Redesigning a nanobody against a DUF370 protein

The target, a DUF370 domain-containing protein from Eubacteriales: MNIYFYKIKIVWVIDLYLHLGGDEIVNIKDIVAIMDIEKTTLSPLTREFLKMAEEEGFIKTIIDGEIPKSFIVAYKNGMQVIYLSPLSVTTLYRRYKKLEMLRRQAIG

The starting binder, a nanobody: QVQLQESGGGLVQAGGSLRLSCAASGSISSIDLGTWYRQAPGKQREWVATMVVRDQLFYASSVEGRFTLSRDNAKNTVYLQMNSLKPEDTAVYYCNLDTDYGEYWGQGTQVTVSS

The target site combines a helical stretch, carrying basic Arg94, Arg95 and Lys98 beside hydrophobic Leu99 and Leu102, with strand residues such as Tyr17, His19 and Ile25 and nearby loops. Every structure and outcome here is computed, and none has been checked by experiment. Numbering runs sequentially along each chain, without an antibody scheme. Each step mutates the working design, the best binder so far, and is compared with it.

Step 1. Problem: In CDR3, Asp98 forms salt bridges with target Arg94, Arg95 and Lys98. What does Asp98Phe do? Solution: It is computed to be strongly unfavorable, with no reliable binding pose. This basic cluster probably needs a negative partner, which a phenyl ring cannot supply.

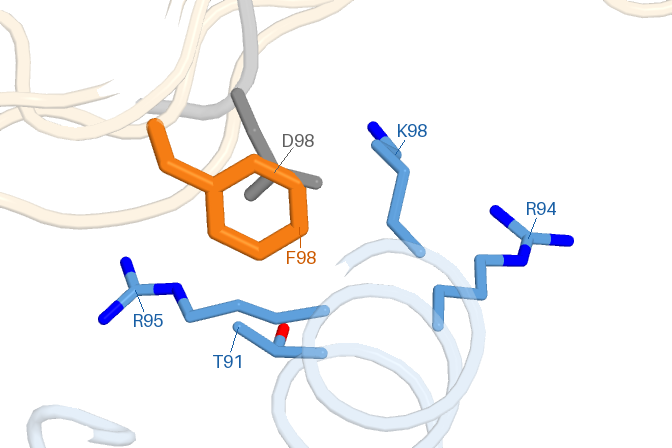
Asp98Phe beside target Arg94, Arg95 and Lys98, with the old side chain gray, the new one orange and target residues blue. The close-ups each come from a single predicted structure, whose polar contacts are dashed; the text goes by what most predictions agree on, which may be fewer bonds.

Step 2. Problem: In CDR2, Thr50 touches target Leu102, and Arg54 lies against target Tyr17 and Ile25. How does Thr50Ser + Arg54Lys + Asp98Tyr fare? Solution: It comes out far behind in the prediction and cannot be placed with confidence. Losing the acid at 98 could be enough, though the mutations are not separated.

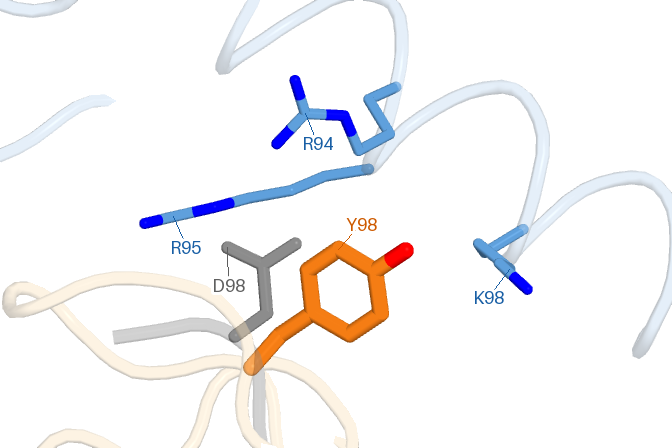
Asp98Tyr with target Arg94, Arg95 and Lys98.

Step 3. Problem: Asp32 in CDR1 hydrogen-bonds to target His19 and pairs with target Arg95, while Asn96 in CDR3 hydrogen-bonds to target Lys98. What about Asp32Gly + Asn96Phe? Solution: The variant is expected to be a much weaker binder, and its pose is uncertain. Neither replacement side chain can hydrogen-bond, so either may be responsible.

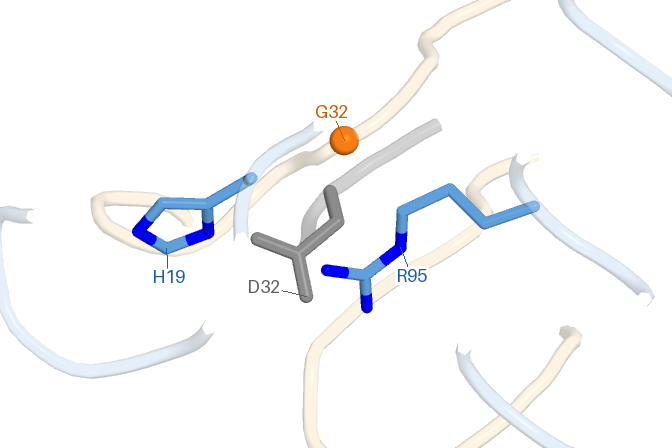
Asp32Gly with target His19 and Arg95.

Step 4. Problem: Val53 in CDR2 rests on target Tyr17 and His19. What follows from Val53Glu? Solution: The prediction hardly moves. Glu53 only grazes His19, and binder Asp32 loses its hydrogen bond there, but binder Asp100 gains a salt bridge to target Arg95, perhaps compensating. Val53 stays.

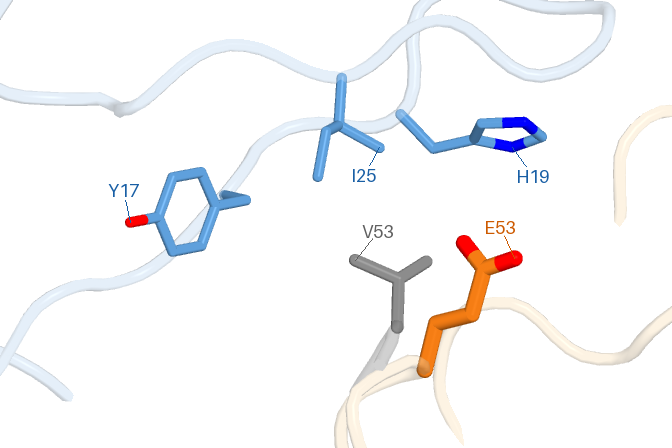
Val53Glu with target Tyr17, His19 and Ile25.

Step 5. Problem: Glu103 in CDR3 forms salt bridges with target Arg94 and Lys98. What is the effect of Glu103Asp? Solution: It is predicted to be harmless but no help, and is not kept. The shorter acid still touches Arg94 but pairs only with Lys98, suggesting that the other bridge is dispensable.

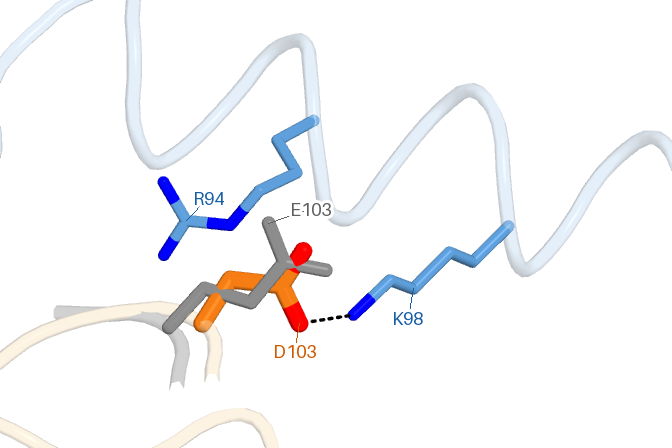
Glu103Asp with target Arg94 and Lys98.

Step 6. Problem: In CDR2, Val52 touches target Leu99, and Phe58 touches target Ile14, Leu16 and Leu102. How does Val52Leu + Phe58Ile + Glu103Tyr compare? Solution: It comes out level in the prediction and is set aside. Leu52 additionally reaches Leu16, the only contact Ile58 retains. Tyr103 leans on target Arg94 without salt bridges, and target Lys98 trades its bridge with binder Asp98 for a hydrogen bond with binder Thr35. Gains and losses may cancel.

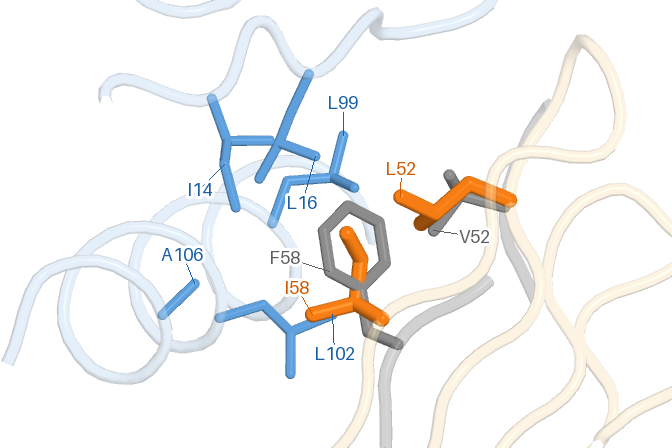
Phe58Ile and Val52Leu with target Ile14, Leu16, Leu99 and Leu102.

Step 7. Problem: Gln56 in CDR2 hydrogen-bonds to the backbone of target Asp15. What happens with Gln56Met? Solution: The nanobody is predicted to bind far more weakly, with no dependable pose. Methionine is similar in size but lacks the amide, so that hydrogen bond is probably an important anchor.

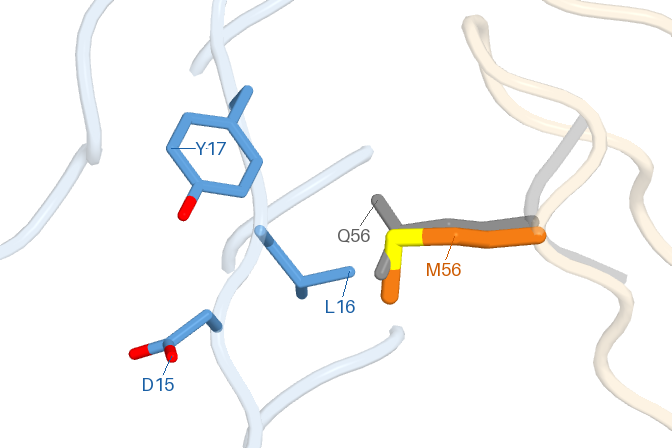
Gln56Met with target Asp15, Leu16 and Tyr17.

Step 8. Problem: Arg54 lies against target Tyr17 and Ile25. What does Arg54Leu change? Solution: Predicted binding is about the same, so the working design stands. Leucine keeps both contacts, suggesting that this spot uses the side chain's hydrocarbon more than its charge.

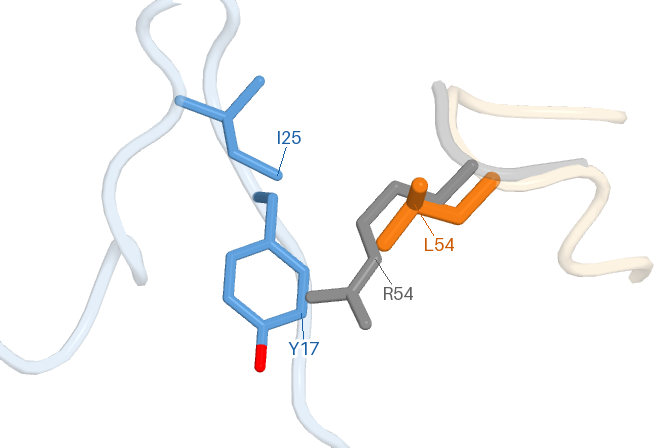
Arg54Leu with target Tyr17 and Ile25.

Step 9. Problem: Asp32 engages target His19 and Arg95, whereas Tyr101 in CDR3 has no consistent partner. How does Asp32Ser + Tyr101Asp fare? Solution: The pair is computed to be favorable and enters the working design. Ser32 hydrogen-bonds to both His19 and Arg95. Asp101 makes no lasting contact, but neighboring Asp100 now touches target Leu87 and forms a salt bridge with Arg95. Either mutation could account for the gain.

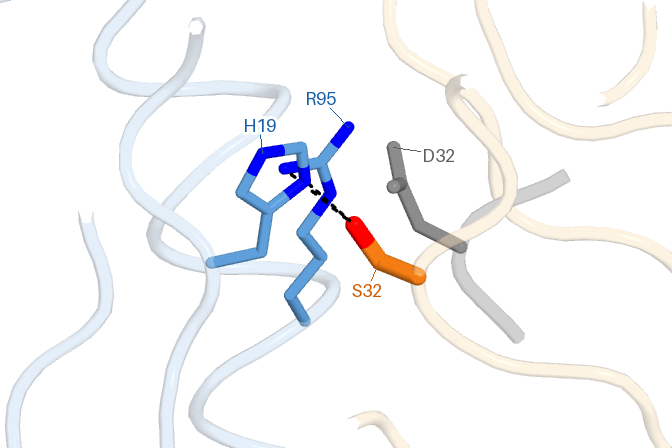
Asp32Ser with target His19 and Arg95.

Step 10. Problem: Val53 started out against target Tyr17 and His19. In CDR3, Gly102 grazes target Arg94, and Glu103 now pairs with target Lys98. What about Val53Gly + Gly102Trp + Glu103Lys? Solution: The combination is predicted to be very harmful, leaving no credible pose. Lys103 may be repelled by the basic helix, but lost packing at 53 or bulk at 102 could also contribute.

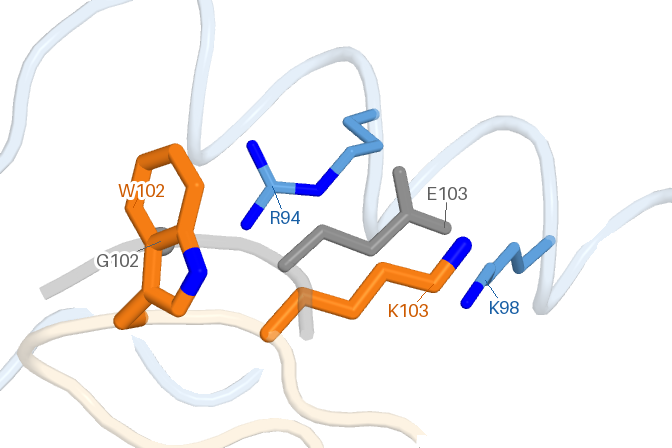
Glu103Lys and Gly102Trp with target Arg94 and Lys98.

Step 11. Problem: Leu33 in CDR1 sits against target Arg95 and Lys98. What does Leu33Ile do? Solution: The variant is predicted to bind more tightly and is carried forward. Ile33 keeps both contacts and adds target Leu99, so its branching probably fits the helix surface better.

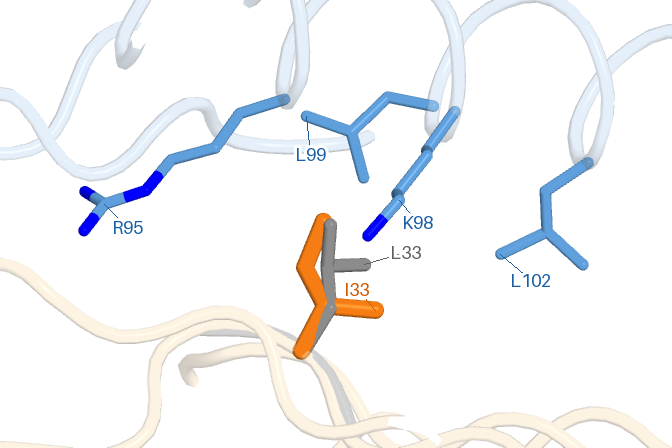
Leu33Ile with target Arg95, Lys98 and Leu99.

Step 12. Problem: Asp98 still pairs with target Arg94, Arg95 and Lys98. What comes of Asp98Glu? Solution: It falls behind in the prediction and is dropped. Glu98 touches all three but loses the Arg95 salt bridge, and binder Ser32 stops packing against Arg95. The longer acid seems to fit less well in this version of the loop.

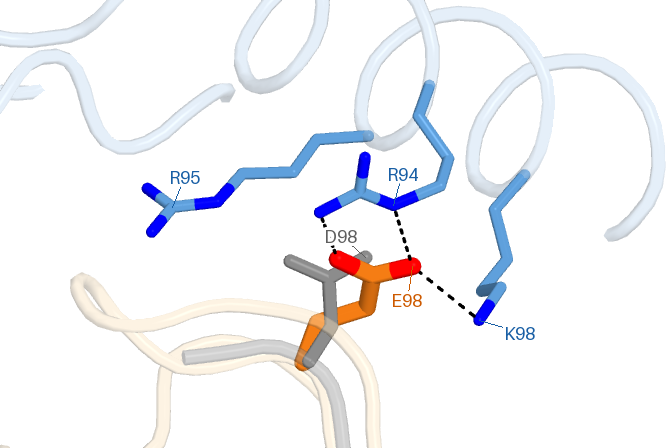
Asp98Glu with target Arg94, Arg95 and Lys98.

Step 13. Problem: Gly102 only brushes target Arg94. How does Gly102Gln compare? Solution: It is predicted to be helpful and joins the working design. Gln102 hydrogen-bonds to Arg94 through its backbone, while binder Asp101 pairs with target Lys69 and takes over the target Leu87 contact from Asp100. The backbone bond to target Arg95 shifts from binder Thr99 to Asp100, and binder Ile33 loses touch with target Leu99. The benefit probably comes from CDR3 settling differently.

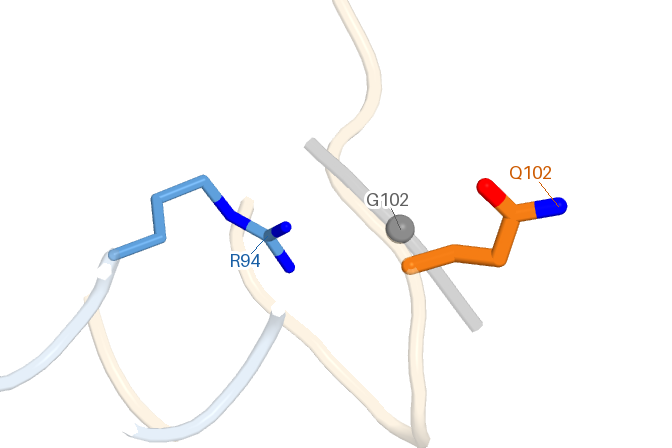
Gly102Gln with target Arg94.

Step 14. Problem: Val52 touches target Leu99, and Asp98 bridges the three basic helix residues. What does Val52Thr + Asp98Glu do? Solution: Predicted binding is essentially unchanged, and neither mutation is kept. Thr52 preserves its contact, and binder Ile33 regains Leu99. Glu98 now makes all three salt bridges, perhaps because the loop has shifted, and binder Gln102 moves its backbone bond from target Arg94 to Arg95.

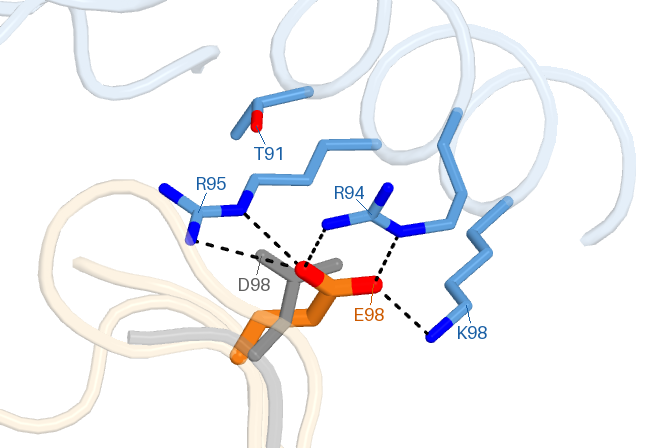
Asp98Glu with target Thr91, Arg94, Arg95 and Lys98.

Step 15. Problem: Arg54 now hydrogen-bonds to target Tyr17 besides touching it and Ile25, Leu57 in CDR2 has no regular partner, and Asp98 holds its three bridges. What about Arg54Leu + Leu57Thr + Asp98Glu? Solution: This is expected to be a stronger binder, and all three are adopted. Leu54 keeps the packing without the hydrogen bond, and Thr57 makes no lasting contact. Glu98 and Gln102 behave as in step 14, which brought no gain, so the contacts do not explain the improvement.

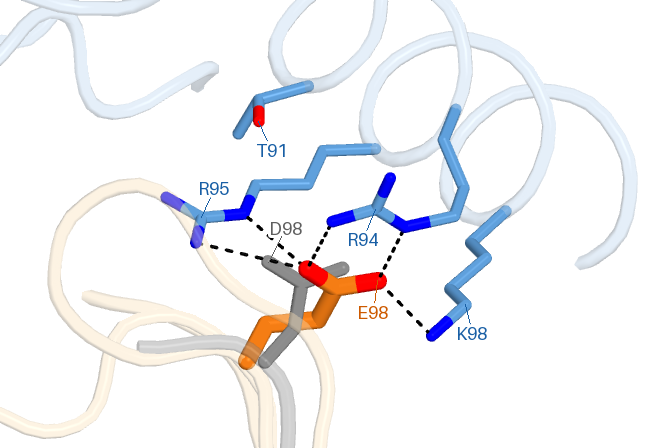
Asp98Glu among target Arg94, Arg95 and Lys98.

Step 16. Problem: Glu98 bridges the basic cluster, while Asp101 pairs with target Lys69, touches target Leu87 and hydrogen-bonds to target Ser88 and Thr91. What follows from Glu98Pro + Asp101His? Solution: The change is computed to be highly unfavorable, with no trustworthy pose. Two well-connected acids vanish together and proline may distort the loop, so the causes cannot be separated.

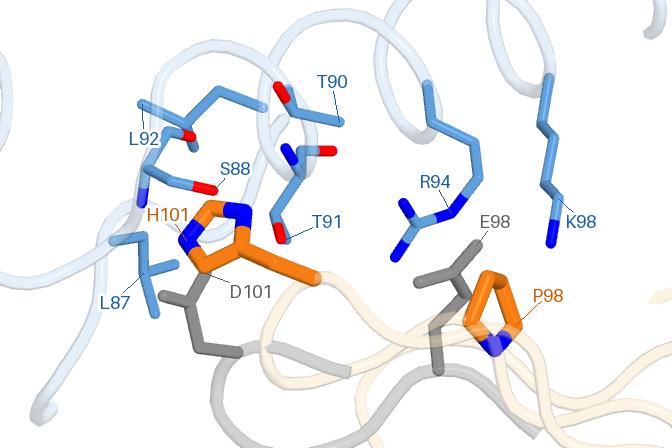
Asp101His and Glu98Pro laid onto the earlier design's pose, with target Leu87, Ser88, Thr91, Arg94 and Lys98.

The best design comes from step 15 and carries Asp32Ser + Leu33Ile + Arg54Leu + Leu57Thr + Asp98Glu + Tyr101Asp + Gly102Gln. It has a confidently modeled interface and is predicted to bind far more tightly than the starting nanobody.

Its sequence: QVQLQESGGGLVQAGGSLRLSCAASGSISSISIGTWYRQAPGKQREWVATMVVLDQTFYASSVEGRFTLSRDNAKNTVYLQMNSLKPEDTAVYYCNLETDDQEYWGQGTQVTVSS

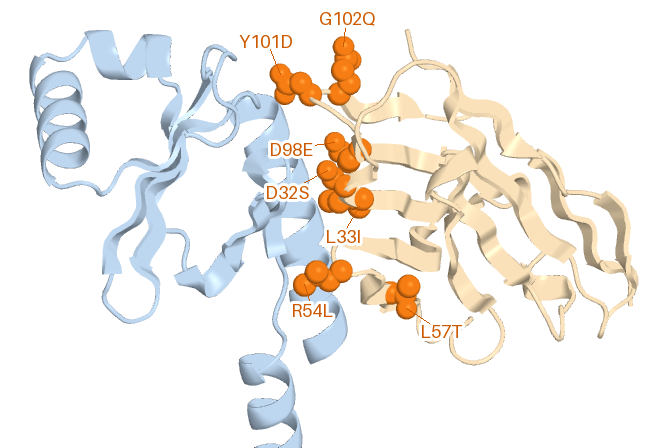
The final complex, with the target pale blue, the binder pale orange and the side chains that differ from the start as orange spheres.

The predictions favor an acidic CDR3 facing the target's basic helix. Binder position 98 wants an acid for target Arg94, Arg95 and Lys98, with the choice of Asp or Glu depending on its surroundings. Gln102 appears to help position Asp101 against target Lys69 and the Ser88 region, while position 103 is more forgiving.

Elsewhere, the models favor binder Gln56 for the target Asp15 backbone and Ile33 against the helix. The best design also uses a small polar Ser32 at target His19, Asn96 at target Lys98, and hydrophobic residues at binder positions 47, 52, 53, 54 and 58 to cover target Leu16, Tyr17, Ile25, Leu99 and Leu102.

The clearest things to avoid are losing the charge at binder position 98 and the amide at 56. Gly32, Gly53, Phe96, His101, Trp102 and Lys103 also merit caution in the binder, although each appears only within a combination predicted to bind poorly.